Biochemist: The target is a TIGR00725 family protein, and the binder is a 94-residue minibinder.

Target sequence: MDRPYVAVIGAGQATPEQERVAERVGALLAEAGAVLVSGGRGGVMLASCRGAYERGGTTVGLLPGADRAEGNPFLTVALPTGMGELRNGLVARTADGLIAVGGGWGTLSEIGFAMRLGRPLAAVGSWTVSGPEAGLSYPTVETAEAAVSLVLRQLS

Starting binder sequence: SWEDIFLNEFKYMNPEQVERVVDRYYDEQKRDFQRWRRRRRGRFSERKNRELDRIFEHVMEKVIEDLFGVSAYLHGDGDGREGQRQFERYRRRR

Predicted complex (target, then binder):
Amino acid sequence: MDRPYVAVIGAGQATPEQERVAERVGALLAEAGAVLVSGGRGGVMLASCRGAYERGGTTVGLLPGADRAEGNPFLTVALPTGMGELRNGLVARTADGLIAVGGGWGTLSEIGFAMRLGRPLAAVGSWTVSGPEAGLSYPTVETAEAAVSLVLRQLS
Amino acid sequence: SWEDIFLNEFKYMNPEQVERVVDRYYDEQKRDFQRWRRRRRGRFSERKNRELDRIFEHVMEKVIEDLFGVSAYLHGDGDGREGQRQFERYRRRR
């Protein structure tokens, strides 16, 4: 009934392969009728927003500052939260599920938040993390198609 | 700035004061969002406008939930349960 909100998180400066994967993820999410949630900046965020936007999808950017001009050009809605570093947790909290493509420490923090909140998450070429207790891990898959299918199946 | 208030001032506020700050933040964000949409008058169908409103409210609910979590953490709530209870009470009041 409700449209799923799926975040795409990852590298702030993406390699060409990361861009291709992220763009494909965005396109698949749009085709599935999901709302793409993003930090709204560059790299993986930009590529995924582009993929979704070019398919007529809805892309929502949660920007750290007060200026919408900070957002990439593929946001349907840019929300200038003014929350600075606190914005990273918002991306995970707003999403029903997440897909991570590459990324550094900022991406790892968002993964941690997503796992703590119990959000479905799939990784493509991103961190491989597991906890000391059973059930404290998330799948790594090799393709955009697998990541989107896995996350959306858990949300249906 | 809102970041400064949330990080440096929340810890000195009682629950009622935190809720008033959250209300003020929401109202400011809503006014800003509505202003942005008015400047684009004629660009969106009524269906699209309703969709944008639903998206805004969905996001703001999560932002507010997160803000109560921040407040609770700063007041020593290590497991986040108090923040979640405060958010649920706040949501019912709205």

What is the site like?

Structural biologist: It combines hydrophobic side chains from strands and helices with exposed loop backbone and several arginines. The structures are predicted, and every verdict on binding is computed from them rather than measured.

Biochemist: The first design changes the binder's Glu51 to Asn and Asp66 to Trp. What do the original residues touch?

Structural biologist: Glu51 forms a salt bridge with target Arg3 and a hydrogen bond with Thr58, while Asp66 pairs with target Arg93. Predicted binding is improved, so this becomes the working design, the basis for further replacements and comparisons. Asn51 has no stable contact, but Trp66 lies against target Met83, Gly89, Leu90, Arg93 and Phe113 and hydrogen-bonds to the Leu86 backbone. Filling that largely nonpolar patch may outweigh the lost salt bridges.

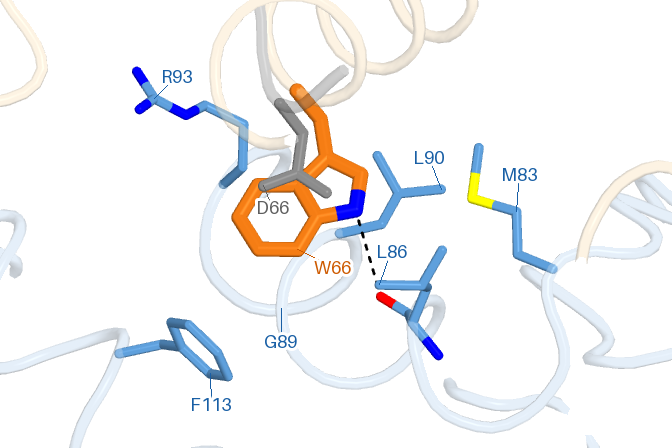
Asp66 to Trp, with the old side chain gray, the new one orange, and target residues including Met83, Leu90 and Arg93 blue. The close-ups each come from a single predicted structure, whose polar contacts are dashed; a bond that most other predictions lack is treated as absent in the text.

Biochemist: What about Val59 to Ile with Trp66 to Leu?

Structural biologist: Both are in binder helix 3, Val59 against target Leu79 and Trp66 in that patch. Predicted binding is unchanged, and the working design stays. Ile59 adds target Val60, Leu62 and Thr94, while Leu66 keeps only Leu90, so gains and losses may cancel.

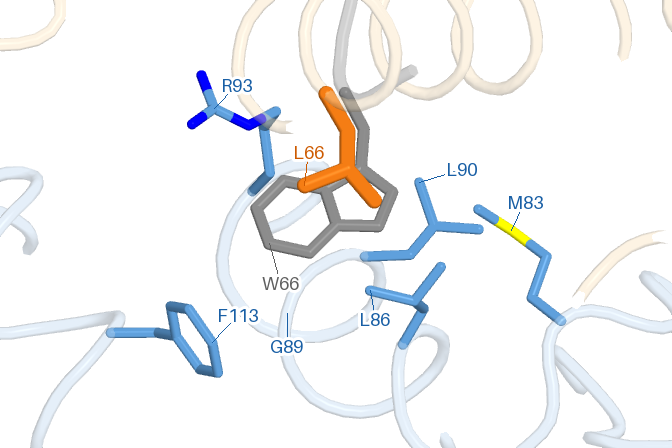
Trp66 to Leu near target Met83, Leu90 and Phe113.

Biochemist: And Ile55 to Tyr with Val59 to Trp?

Structural biologist: Ile55 rests on target Thr58, and Val59 on Leu79. This design ranks far lower and is dropped. Tyr55 reaches target Arg3, Tyr5 and Val35, and Trp59 spreads over Tyr5, Val37, Val60, Leu79 and Thr94, but binder Trp66 loses its hydrogen bond. Perhaps the bulky rings disturb how helix 3 sits.

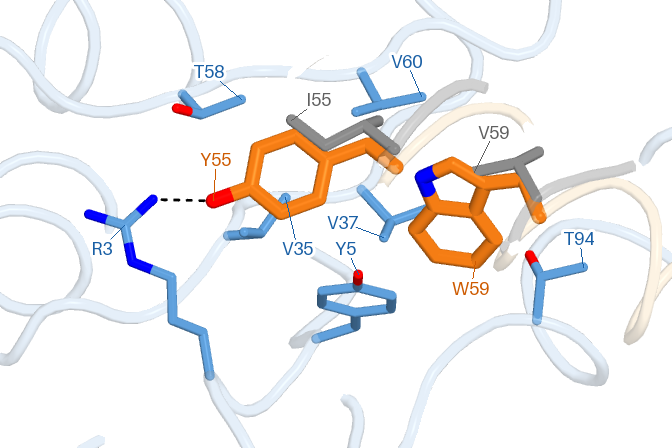
Ile55 to Tyr and Val59 to Trp near target Arg3, Tyr5 and Val60.

Biochemist: Tyr25 to Val, Val59 to Phe and Asp79 to Trp?

Structural biologist: Tyr25, in helix 2, hydrogen-bonds to the target's Thr81 backbone and touches Met83. Val59 meets target Leu79, and the binder's Asp79 grazes target Arg116. Predicted binding is sharply reduced, so none is kept. No reliable pose emerges; losing the tyrosine's bond or crowding position 59 could be responsible.

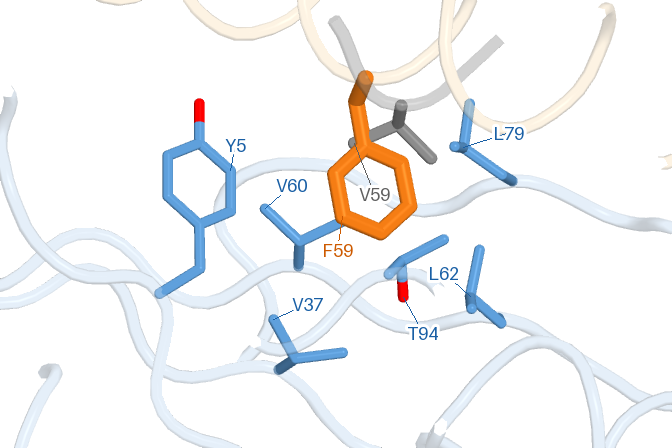
Val59 to Phe near target Val60, Leu62 and Leu79.

Biochemist: How does Glu3 to Asn with Tyr25 to Leu fare?

Structural biologist: Glu3, in helix 1, bonds backbone to backbone with target Gly82 and touches Met83, on the loop Tyr25 also holds. The design ranks far lower, again without a dependable pose, and is set aside. Both designs lacking Tyr25 fare badly, suggesting that it is an anchor, though neither changes it alone.

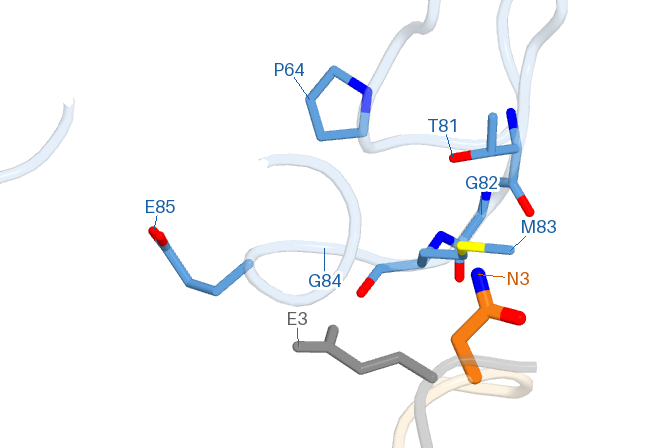
Glu3 to Asn, laid onto the earlier design's pose, near target Gly82, Met83 and Glu85.

Biochemist: What about Val63 to Ala with Trp66 to Leu?

Structural biologist: Val63 touches target Leu90, beside the patch Trp66 covers. Predicted affinity is higher, and this becomes the working design. Ala63 still meets Leu90, and Leu66 contacts target Met83 and Gly89. Binder Ile55 gains target Val60, while Glu3 and His58 bond to the backbones of target Glu85 and Thr94, respectively. Smaller side chains may together let helix 3 settle better.

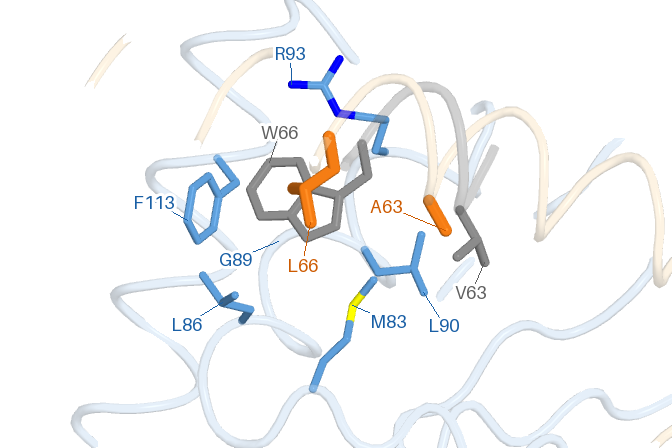
Val63 to Ala and Trp66 to Leu near target Met83, Gly89 and Leu90.

Biochemist: Lys11 to Pro, Pro15 to Leu and Glu28 to Asp?

Structural biologist: None has a lasting target contact. The ranking holds level, so they are not adopted. The new residues also miss the target, which probably explains it.

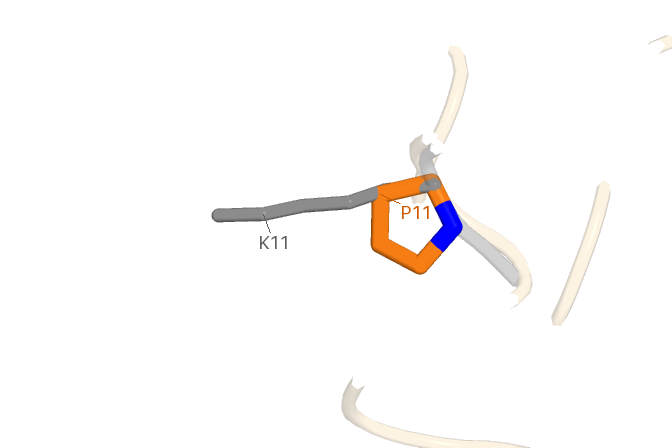
Lys11 to Pro, with no target residue close enough to draw.

Biochemist: And Pro15 to Leu, Arg40 to Asn and Asn51 to Glu?

Structural biologist: Again, none of the old residues steadily touches the target. This one ranks higher and becomes the working design. Glu51 restores the salt bridge to target Arg3, while Leu15 and Asn40 stay out of contact. Binder Phe44 gains target Thr76, and binder Lys48 bonds to Thr58, though close to the like-charged Arg3. The salt bridge is a plausible contributor, but it is not isolated.

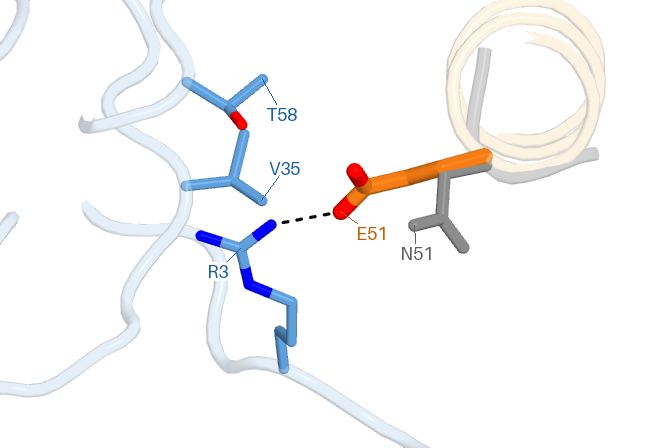
Asn51 to Glu near target Arg3, Val35 and Thr58.

Biochemist: What happens with Gln17 to Glu and Gln29 to Met?

Structural biologist: Gln17 has no regular partner, and Gln29 hydrogen-bonds to the target's Pro80 backbone. Predicted binding is unchanged, and neither is kept. Met29 leans on target Pro80 and Thr81, perhaps trading the bond for comparable packing.

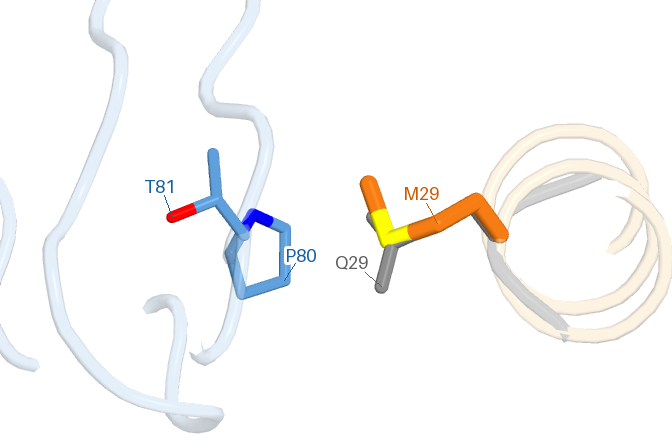
Gln29 to Met beside target Pro80 and Thr81.

Biochemist: Leu7 to Arg, Asn14 to Thr and Lys48 to Gln?

Structural biologist: Leu7 touches target Leu86, Asn14 is off the interface, and Lys48 bonds to target Thr58 near Arg3. Predicted affinity is similar, so the working design stands. Arg7 pairs with target Glu85, while Gln48 gives up both the bond and the likely repulsion. These exchanges may balance.

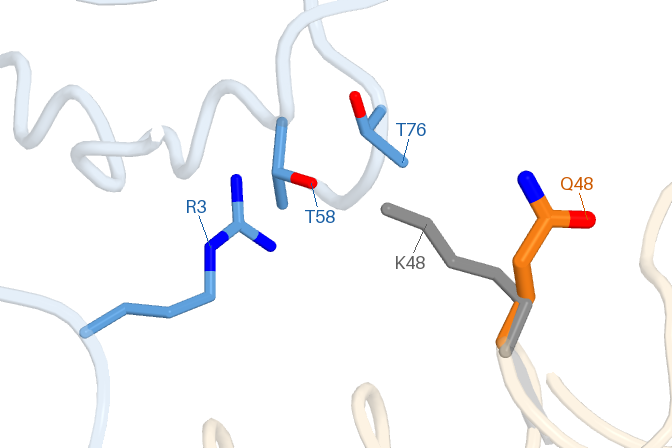
Lys48 to Gln near target Arg3, Thr58 and Thr76.

Biochemist: How about His58 to Arg, Gly78 to Leu and Gln84 to Leu?

Structural biologist: His58 lies against target Tyr5 and bonds to the Thr94 backbone. Gly78's backbone bonds to target Arg116, and Gln84 has no steady partner. The design ranks about the same and is not retained. Arg58 preserves histidine's contacts and adds a salt bridge to target Asp96, possibly offset by Leu78 only skimming Arg116.

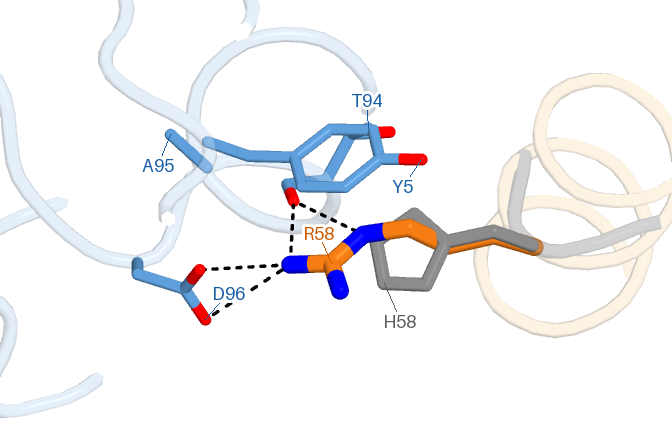
His58 to Arg near target Tyr5, Thr94 and Asp96.

Biochemist: Glu51 to Asp, Gly78 to Leu and Arg89 to Asp?

Structural biologist: Glu51 pairs with target Arg3, Gly78 bonds to Arg116, and binder Arg89 is out of contact. Predicted binding is unchanged, as is the working design. Asp51 keeps the salt bridge, so either acid seems to serve, and the bond Leu78 loses appears dispensable.

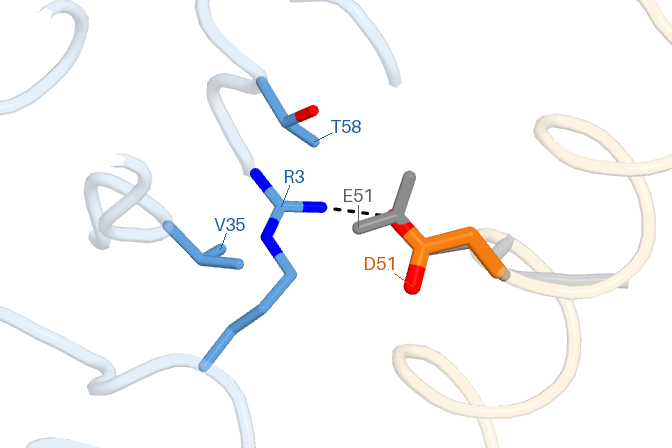
Glu51 to Asp near target Arg3, Val35 and Thr58.

Biochemist: What do Gln29 to Phe and Arg43 to Ser do?

Structural biologist: Gln29 bonds to target Pro80, while Arg43 brushes target Tyr53 and Thr76. The rank hardly moves, and neither carries forward. Ser43 loses touch, and Phe29 rests on target Leu79 and Thr81, again suggesting that packing can replace the bond.

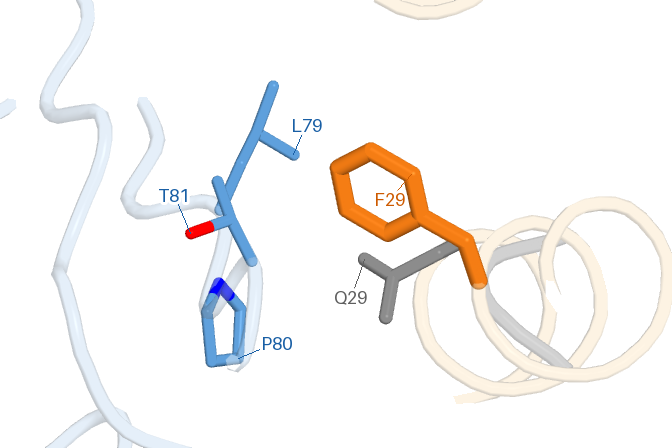
Gln29 to Phe beside target Leu79, Pro80 and Thr81.

Biochemist: And Leu7 to Gln with Tyr73 to Phe?

Structural biologist: Leu7 meets target Leu86; Tyr73 has no consistent contact. With predicted affinity about equal, the working design stays. Gln7 still touches Leu86, so that contact apparently does not require leucine.

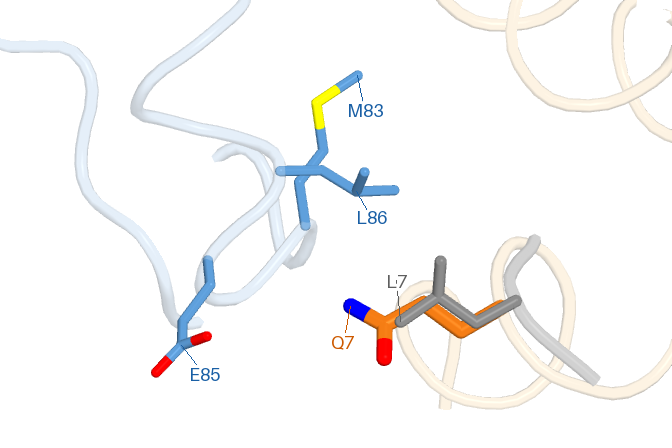
Leu7 to Gln near target Met83, Glu85 and Leu86.

Biochemist: Glu19 to Asp and Asp32 to Glu?

Structural biologist: Only Asp32 engages the target, through a salt bridge with Arg68. Predicted binding is unchanged, and neither is adopted. Glu32 makes the same bridge, so the pairing seems to tolerate extra length.

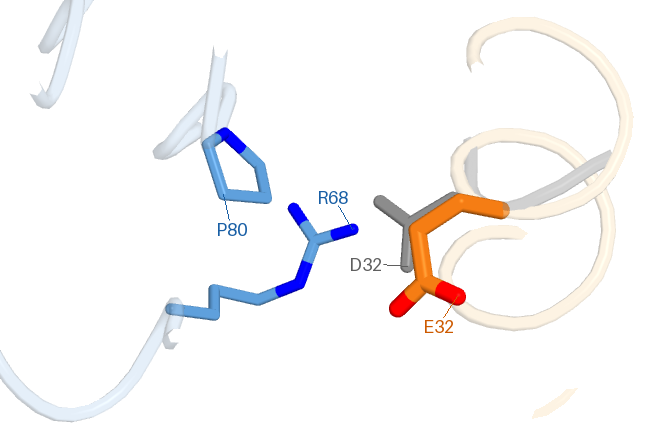
Asp32 to Glu near target Arg68 and Pro80.

Biochemist: What about His58 to Trp, Asp79 to Trp and Gly80 to Asp?

Structural biologist: His58 contacts target Tyr5 and Thr94. In the binder's loop, Asp79's backbone bonds to target Arg116, which Gly80 scarcely reaches. This ranks alongside the working design without displacing it. Trp58 keeps histidine's contacts, Trp79 lies against Arg116, and Asp80 forms a salt bridge with it. The contacts do not explain why that brings no gain.

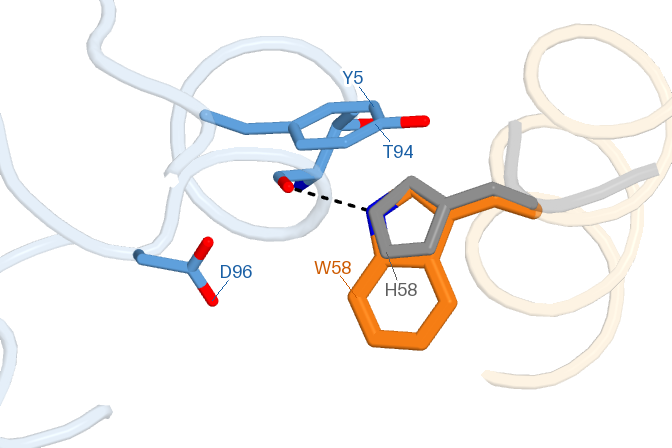
His58 to Trp near target Tyr5, Thr94 and Asp96.

Biochemist: Arg43 to Gln with Leu66 to Gln?

Structural biologist: Arg43 lightly touches target Tyr53 and Thr76, and Leu66 now sits on Met83, Gly89 and Leu90. Predicted binding is unchanged, so both old residues stay. Gln43 makes no stable contact, but Gln66 bonds to the target's Leu86 and Leu90 backbones and touches Gly89 and Arg93. Those bonds may compensate for putting a polar group there.

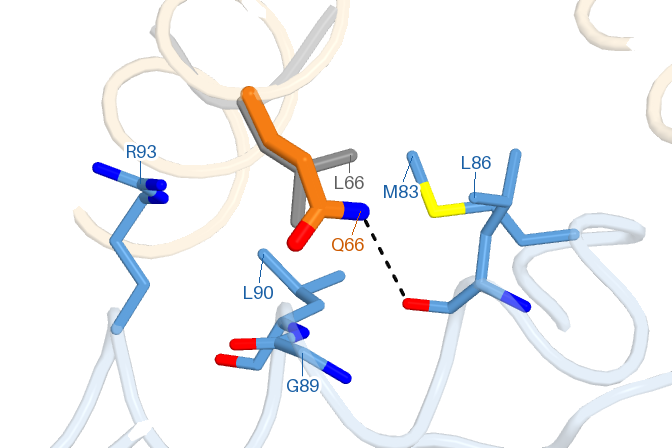
Leu66 to Gln near target Leu86, Gly89, Leu90 and Arg93.

Biochemist: And Phe33 to Tyr, Lys48 to Arg and Ser71 to Tyr?

Structural biologist: Phe33 rests on target Leu79, Lys48 bonds to Thr58 near Arg3, and binder Ser71 has no regular partner. Predicted affinity is about the same, and none is kept. Arg48 retains the bond, Tyr71 stays clear, and Tyr33 makes only glancing contacts, hinting that close packing there is not essential.

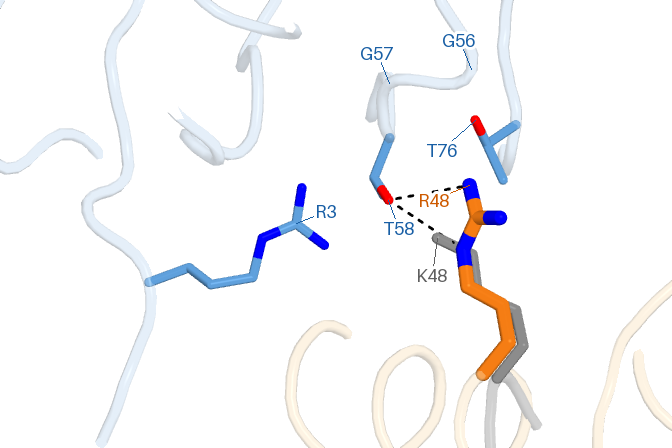
Lys48 to Arg near target Arg3, Thr58 and Thr76.

Biochemist: Which design ranks highest overall?

Structural biologist: The working design, which differs from the start by Pro15 to Leu, Arg40 to Asn, Val63 to Ala and Asp66 to Leu. It ranks far higher than the start, and its interface is predicted with confidence.

Its sequence: SWEDIFLNEFKYMNLEQVERVVDRYYDEQKRDFQRWRRRNRGRFSERKNRELDRIFEHVMEKAIELLFGVSAYLHGDGDGREGQRQFERYRRRR

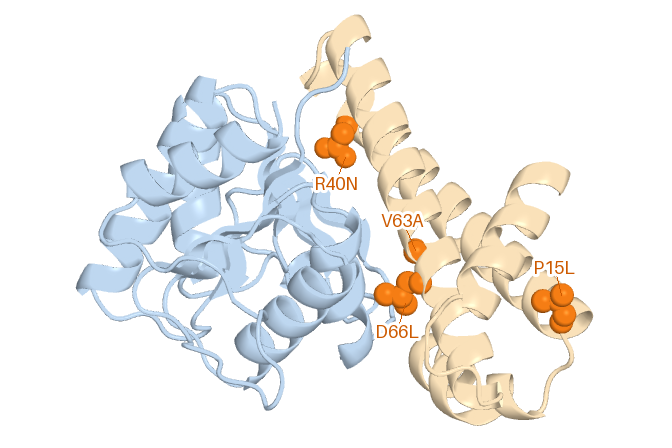
The final complex, with the target pale blue, the binder pale orange, and side chains that differ from the start as orange spheres.

Biochemist: So what does this target want from a binder?

Structural biologist: Since the replacements come in groups, individual preferences are inferences. Along binder helix 3, the predictions favor moderately sized aliphatic residues at 55 and 59 against the target's strands. They also favor a small residue at 63 together with an uncharged one at 66, near target Gly89 and Leu90, where leucine and glutamine rank alike.

Around that core, they favor keeping binder Tyr25 and Glu3 against the target loop from Thr81 to Met83, and acids at binder positions 32 and 51 facing target Arg68 and Arg3. Binder Phe6, Trp36 and Glu65 also contact the target, but are never varied. Positions 7, 29, 48 and 58, and the binder loop near target Arg116, accept varied chemistry with no predicted gain.

What the predictions argue against is large aromatic rings at 59, or at 55 and 59 together, and exchanging Tyr25 for an aliphatic side chain that cannot hydrogen-bond to the target's backbone.